Fitting a minibinder to a bacterial PAAR domain-containing protein

How does a small helical protein grip a surface built largely from strands and loops? This site on a bacterial PAAR domain-containing protein mixes small nonpolar side chains, charged groups and exposed backbone. A binder must cover the nonpolar parts while compensating any polar group it takes out of water.

Target sequence: MSHTGIFKITDLTYRLGAEGGLARALQIEATCTACGAAGVWNEQEMEHVKGGTVLSCPVCGKRQAISNARLIACPSDIRHPRS

Starting binder: SILENIPDIAGMSDRQLARMLSIIDEVVRKGLSEKEARRKFRALLKAVNPEFSDRFIEVMIDNILEAIQ

Predicted complex (target, then binder):
């Protein structure tokens, strides 16, 4: 699923883990459904915690905690692993 | 359904998941106040993963309560 509640994810780049999962989000491209703003978050613009990330919309301030499980559930055509 | 919108929290045991669903039921069916619901969710989420920051936990609670509505 690309929709997280507040954000609709349109592209995800992530570091592939040693066991084949998502180790860390590197870049997220998404639309904030609260205000309609499109954005690109690089690694430094995310709050990384064990098991997930927090995105904050720079236009309206809405934020969402997004688990790694939800990120990896994005369709394969929009998620891009990196080593 | 409400379960489809709840954040998938890695590391929850079956007992912890049952506790989360019980708190949701208290809110939806028994009218538990938001203040009380947040207190219960904080205790649960901190136990699930001690490395979750307070900010991450509050955002998760915001997202859970939004999904209930």
């Amino acid at each position: 699923m690309s929709h997280t509640g507040i954000f609709k994810i349109t592209d995800l780049t992530y570091r592939l883990g040693a066991e084949g999962g998502l180790a860390r989000a590197l870049q997220i491209e998404a639309t904030c459904t609260a205000c309609g703003a499109a954005g690109v978050w690089n690694e430094q613009e995310m709050e990384h915690v064990k098991g997930g990330t927090v995105l904050s919309c720079p236009v309206c301030g809405k934020r969402q905690a997004i688990s790694n499980a939800r990120l990896i559930a994005c369709p394969s055509d929009i998620r891009h692993p990196r080593s | 359904s409400i379960l489809e919108n709840i954040p998938d929290i890695a590391g929850m045991s079956d007992r912890q998941l049952a506790r989360m669903l019980s708190i949701i039921d208290e809110v939806v069916r028994k009218g538990l106040s938001e203040k009380e619901a947040r207190r219960k969710f904080r205790a649960l989420l901190k136990a699930v993963n001690p490395e979750f920051s307070d900010r991450f936990i509050e955002v998760m609670i915001d997202n859970i309560l939004e999904a209930i509505q």

Nothing here was measured in an experiment: all structures and effects on binding are computational predictions. Each step makes substitutions in the reference, the best binder so far, which is replaced only when a variant ranks higher. Substituted positions always belong to the binder.

Step 1. What follows from R to Y at position 55, F to L at 56 and N to Q at 63, all in helix 4? R55 forms a salt bridge with target E47 but lies near target R63, a like charge. F56 covers target V49, G52 and A65, while N63 rests on target Q64 and hydrogen-bonds to the backbone of target A65.

Prediction: The variant ranks lower and has no reliable placement on the target. Any of the three substitutions could be responsible.

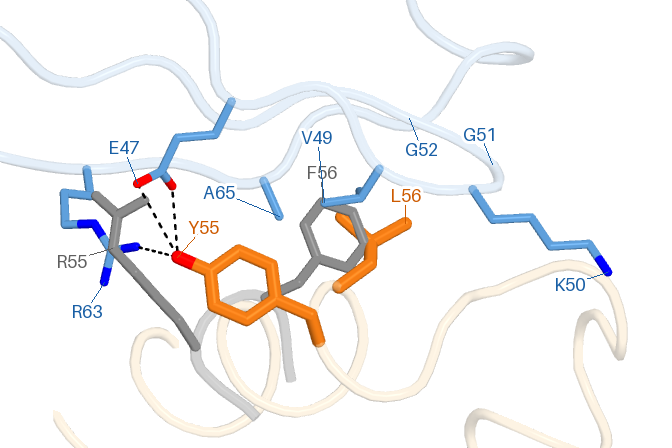
F to L at 56 and R to Y at 55 near target E47, V49 and A65, with old side chains gray, new ones orange and target residues blue. Throughout, dashed lines are the polar contacts of just the one model drawn; the description keeps to bonds found in a majority of the models.

Step 2. What does V to S at position 59 do? This helix 4 valine nestles against target V54, R63, Q64 and A65.

Prediction: Serine ranks lower, leaving the binding mode uncertain. Smaller and polar, it probably cannot replace valine's nonpolar packing.

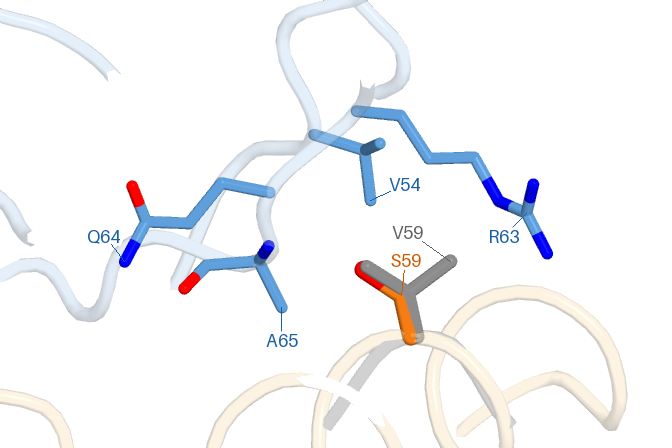
V to S at 59, overlaid on the earlier pose, with target V54, R63, Q64 and A65.

Step 3. How do E to H at position 51 and R to Y at 55 fare? Loop residue E51 leans on target K50, and R55 pairs with target E47.

Prediction: The rank is about the same. H51 hydrogen-bonds to target K50, while Y55 hydrogen-bonds to target E47 and R63 and lies against target V49 and V54. These contacts may offset the lost salt bridge.

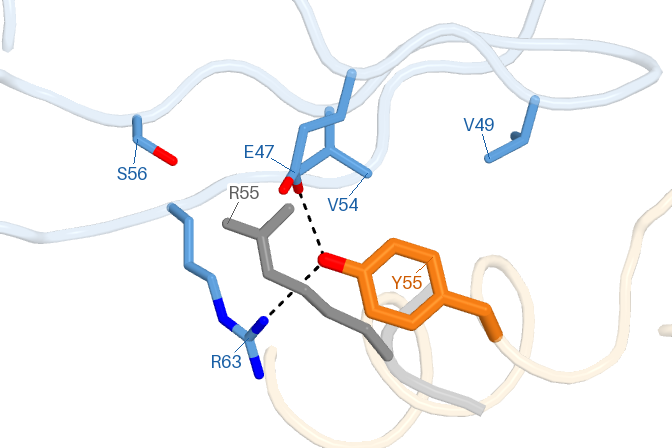
R to Y at 55 with target E47, V49, V54 and R63.

Step 4. What comes of F to L at position 52, a loop residue that only grazes target K50?

Prediction: The two designs rank about level. Leucine brushes target K50 and G51, so one marginal contact seems to replace another.

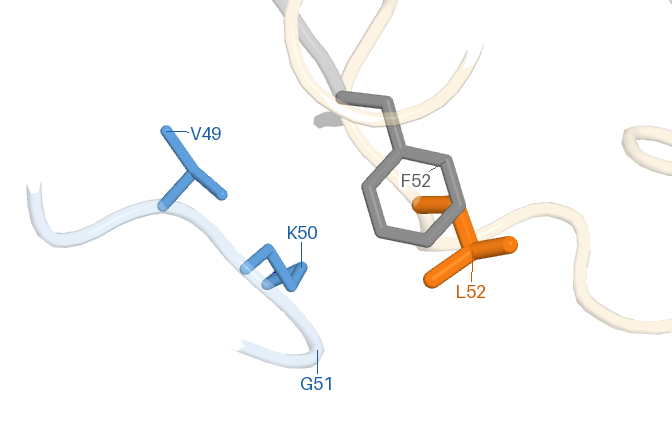
F to L at 52 with target V49, K50 and G51.

Step 5. What about I to A at position 9? This helix 1 isoleucine has no lasting contact with the target.

Prediction: The variant ranks higher and becomes the reference. A9 makes no steady contact either, but binder D8 trades its backbone hydrogen bond to target S67 for side-chain bonding and packing there. Removing bulk may let helix 1 settle differently.

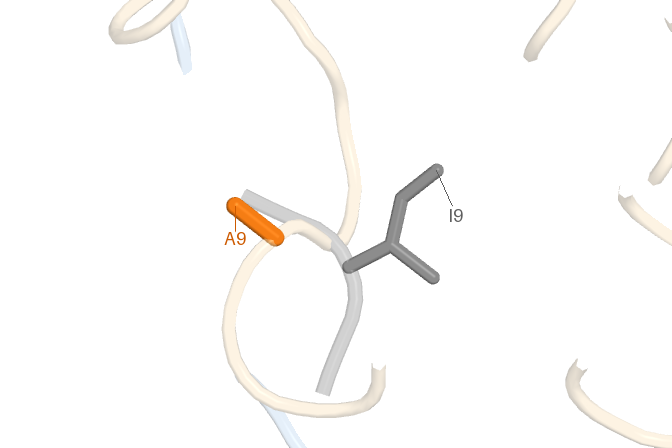
I to A at 9, with the old binder overlaid on the new pose.

Step 6. Where do A to V at position 9, M to R at 60 and E to D at 66 leave the design? A9 has no steady partner. In helix 4, M60 rests on target A65, and E66 skims target I6 and K62.

Prediction: Its rank is essentially unchanged. V9 finds no partner, R60 grazes target A65 and D66 grazes target K62. New packing elsewhere, including binder D8 on target R70 and binder A10 on target A69, may balance the looser contact at 60.

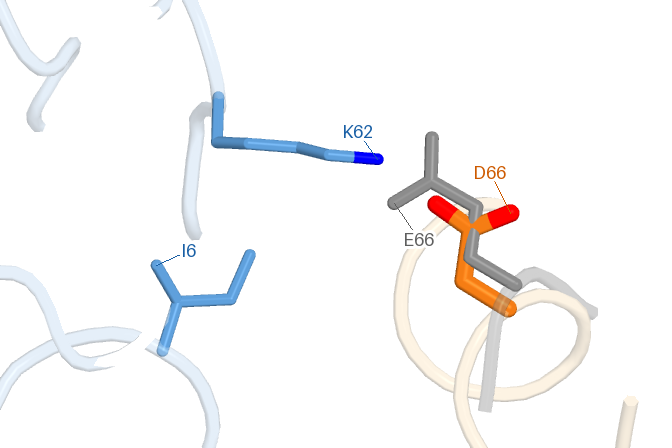
E to D at 66 with target I6 and K62.

Step 7. What happens with F to Y at position 56, D to Y at 62 and N to H at 63? F56 spans target V49, G52, A65, I66 and S67. D62 forms a salt bridge with target R63, and N63 hydrogen-bonds to target Q64 and the backbone of target R63 and A65.

Prediction: This design ranks far lower, with no dependable pose. A hydroxyl in the nonpolar patch, a lost charge or disrupted backbone bonding could each contribute.

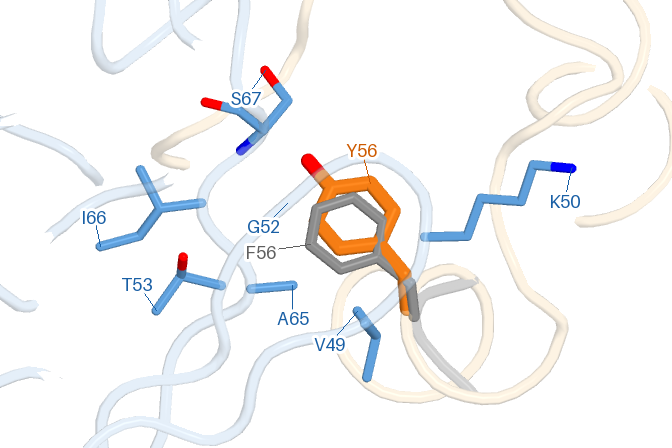
F to Y at 56, overlaid on the earlier pose, with target V49, G52, A65 and S67.

Step 8. How does the binder respond to E to G at position 51, D to W at 62 and E to W at 66? E51 touches target K50, D62 pairs with target R63, and E66 lightly meets target I6 and K62.

Prediction: It ranks lower and cannot be placed with confidence. Removing acids near positive target residues may cost attraction, and the tryptophans may be hard to accommodate.

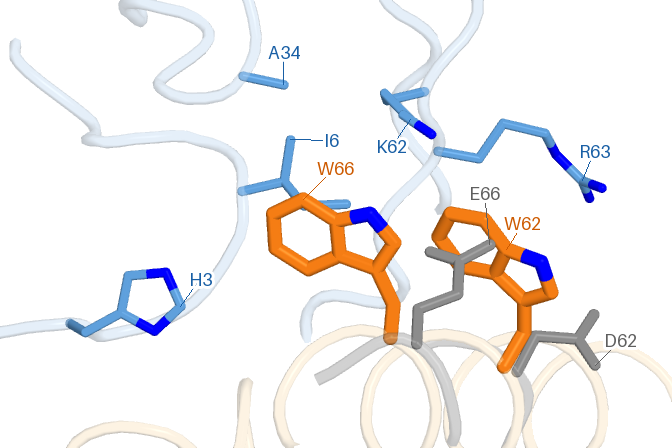
E to W at 66 and D to W at 62 with target I6, K62 and R63.

Step 9. What results from I to L at position 6, R to Y at 55 and N to L at 63? Binder I6 has no steady contact, R55 pairs with target E47, and N63 bonds to the target backbone.

Prediction: The result ranks far lower, and its pose is unresolved. Leucine's side chain cannot make asparagine's hydrogen bonds, so position 63 is a plausible cause, though it is not tested alone.

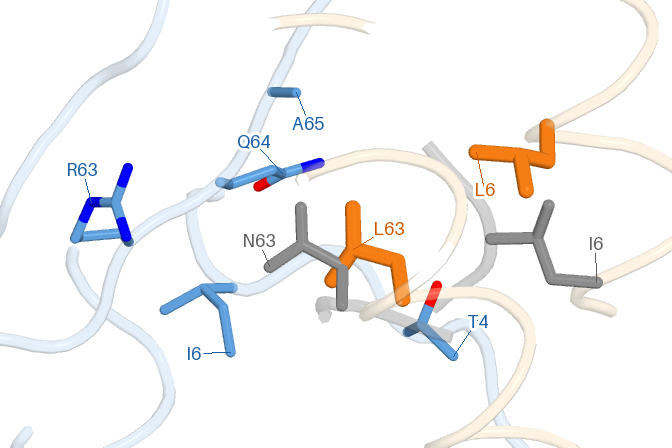
N to L at 63 and I to L at 6 with target I6, R63, Q64 and A65.

Step 10. What do L to F at position 44, M to H at 60 and E to D at 66 bring? L44, in helix 3, has no steady target contact. M60 lies on target A65, and E66 skims target I6 and K62.

Prediction: Ranking far higher, this becomes the reference. F44 has no steady partner, while H60 and D66 only brush target A65 and K62, respectively. The new contacts are in helix 1: binder I6 meets target G5, and the backbone of A9 hydrogen-bonds to target S67 in place of binder D8. The binder may seat itself differently, but no single substitution can be credited.

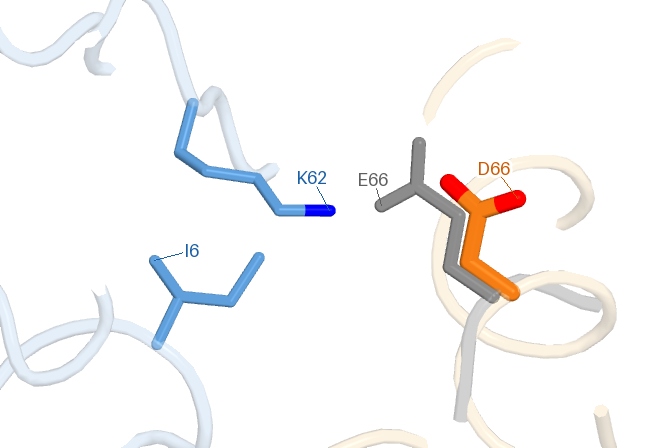
E to D at 66 with target I6 and K62.

Step 11. What is the effect of A to S at position 43 and A to I at 47? Neither helix 3 alanine steadily touches the target.

Prediction: The pair ranks higher and is carried forward. Neither new residue engages the target, so the contacts do not explain the gain.

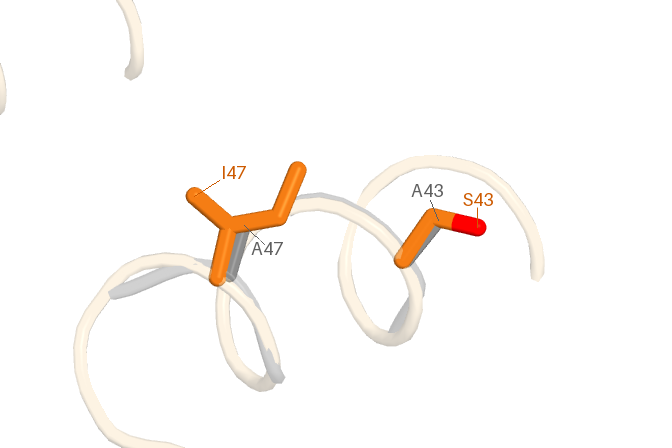
A to S at 43 and A to I at 47.

Step 12. How do D to W at position 8, S to Y at 53 and F to L at 56 compare with the reference? D8 grazes target R70, loop residue S53 bonds backbone to backbone with target K50, and F56 covers the patch around target V49 and A65.

Prediction: They rank far lower, without a trustworthy pose. As in step 1, leucine may cover less of that patch, although the added bulk at 8 or 53 could also matter.

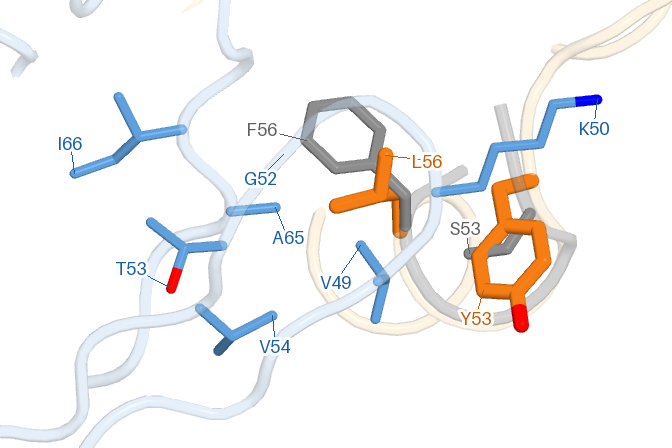
F to L at 56 and S to Y at 53 with target V49, K50, G52 and A65.

Step 13. What about R to Q at position 19, K to R at 46 and H to R at 60? R19 in helix 2 and K46 in helix 3 lack steady target contacts, and H60 just reaches target A65.

Prediction: The combination ranks far lower. Contacts at these positions are unchanged, yet binder I6 leaves target G5 and I6, and A9 loses its bond to the backbone of target S67. The effect appears indirect, and its source is unclear.

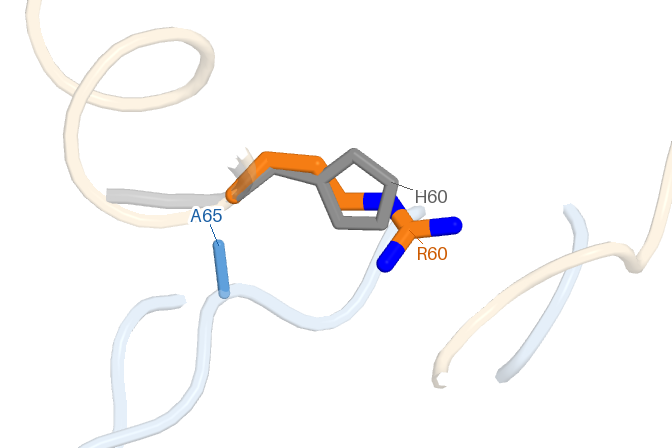
H to R at 60 with target A65.

Step 14. What follows from E to Y at position 51, S to D at 53 and R to V at 55? E51 and R55 form salt bridges with target K50 and E47, respectively, and S53 bonds to the backbone of target K50.

Prediction: No convincing pose emerges, and the variant ranks far lower. Losing both salt bridges may contribute, but step 3 tolerates replacing E51 and R55, so the particular replacements or D53 probably matter.

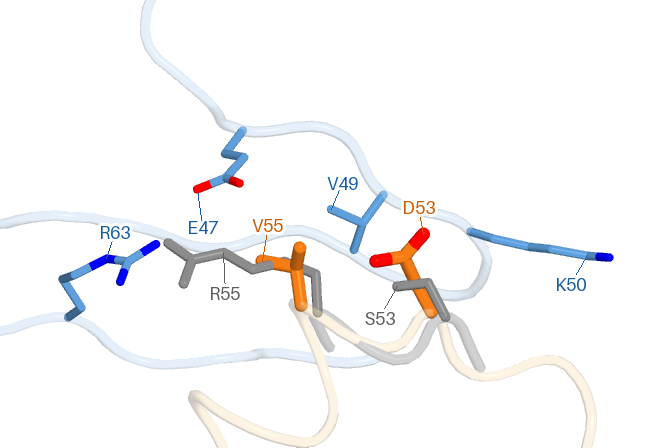
R to V at 55 and S to D at 53 with target E47, V49, K50 and R63.

Step 15. What does I to F at position 6 do? The binder's isoleucine sits against target G5 and I6.

Prediction: Phenylalanine ranks far lower. It holds no steady contact, and binder G11 loses its backbone hydrogen bond to target S67. The larger, flat ring probably fits poorly where the branched chain sits.

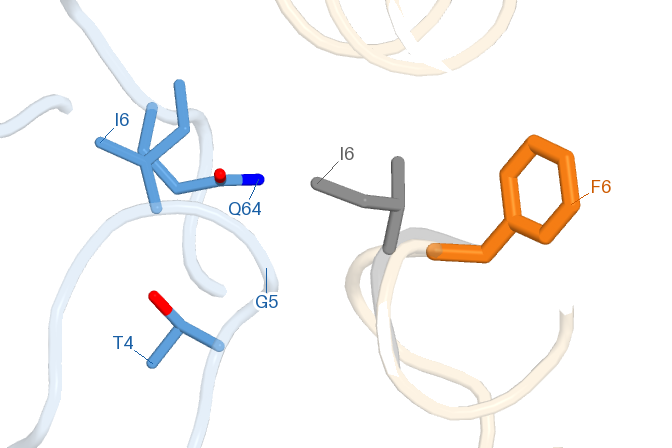
I to F at 6 with target T4, G5, I6 and Q64.

Step 16. How do A to S at position 9 and R to E at 55 fare? The A9 backbone bonds to target S67. R55 touches target V49 and pairs with target E47, close to target R63.

Prediction: Together they rank far lower. E55 gains a salt bridge with target R63 but faces the like charge of target E47. S9 has no steady contact, and binder I6 and A10 lose theirs as D8 bonds to target S67. Either the charge reversal or the shift in helix 1 could be to blame.

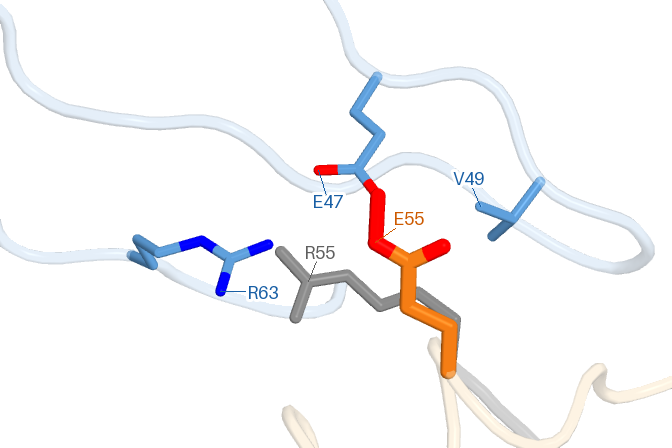
R to E at 55 with target E47, V49 and R63.

Step 17. What comes of G to D at position 11, S to Y at 53 and N to Q at 63? The loop backbones of G11 and S53 bond to target S67 and K50, respectively, and N63 bonds to the backbone of target R63 and A65.

Prediction: The design ranks far lower, its placement uncertain. Glutamine may be too long for asparagine's bonding geometry, and either loop substitution could disturb the backbone.

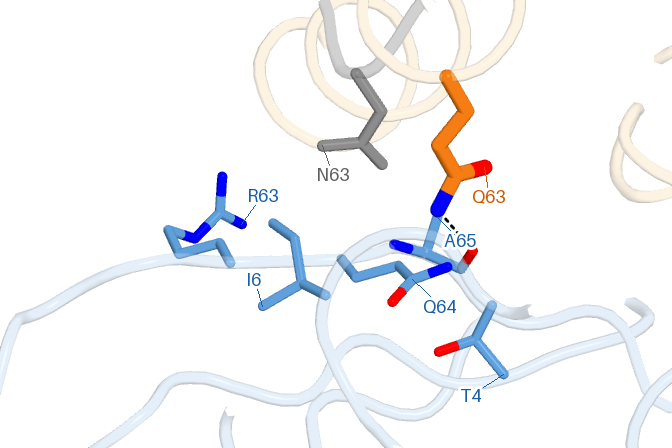
N to Q at 63 with target R63, Q64 and A65.

Step 18. What happens with A to Y at position 9, where the binder backbone bonds to target S67?

Prediction: Tyrosine ranks far lower and makes no lasting contact. Binder I6 and A10 lose their contacts, while D8 takes over at target S67. The large ring probably keeps this stretch of backbone from approaching closely.

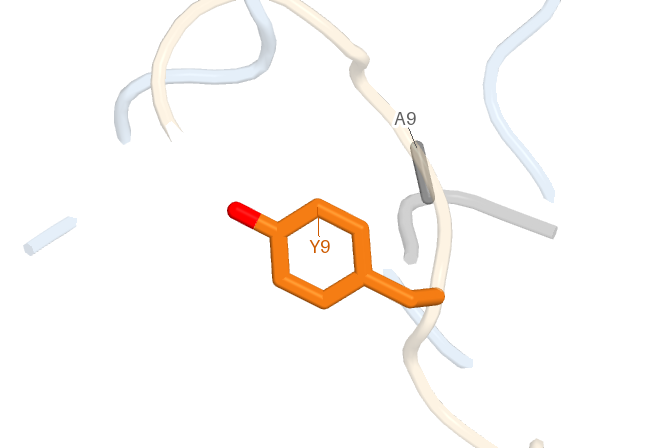
A to Y at 9, with the old binder overlaid on the new pose.

Step 19. What is the effect of A to H at position 10? This helix 1 alanine also bonds to target S67 through its backbone.

Prediction: The variant ranks far lower. H10 lies against target R70, but A9 loses its bonds to target S67, and binder I6 parts from target I6. The new contact apparently cannot repay those losses.

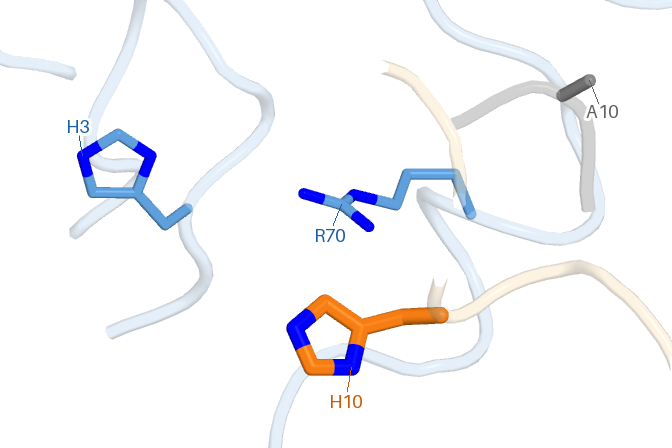
A to H at 10, with the old binder overlaid on the new pose, beside target H3 and R70.

The best design comes from step 11 and ranks far higher than the start, with a confidently predicted interface. It carries I to A at position 9, A to S at 43, L to F at 44, A to I at 47, M to H at 60 and E to D at 66.

Final binder: SILENIPDAAGMSDRQLARMLSIIDEVVRKGLSEKEARRKFRSFLKIVNPEFSDRFIEVHIDNILDAIQ

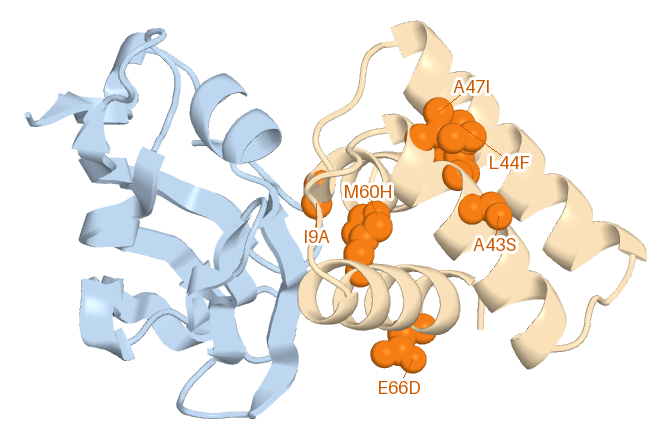
The final complex, with the target pale blue, the binder pale orange and side chains that differ from the start as orange spheres.

The predictions favor a helix 4 with a nonpolar center and polar flanks. F56 and V59 cover the patch around target V49, V54 and A65, while the short amide of N63 bonds to the target backbone. Binder E51, R55, D62 and D66 pair with target K50, E47, R63 and K62, respectively, though histidine at 51 with tyrosine at 55 serves about equally well. Support for F56, D62 and N63 comes only from combined substitutions.

They also favor close backbone contact, from binder S53 to target K50 and from binder A9, A10 and G11 to target S67, with isoleucine at binder position 6 and small side chains at 9 to 11. The clearest things to avoid are serine at 59 and rings at 6, 9 or 10, even when a ring gains a contact of its own.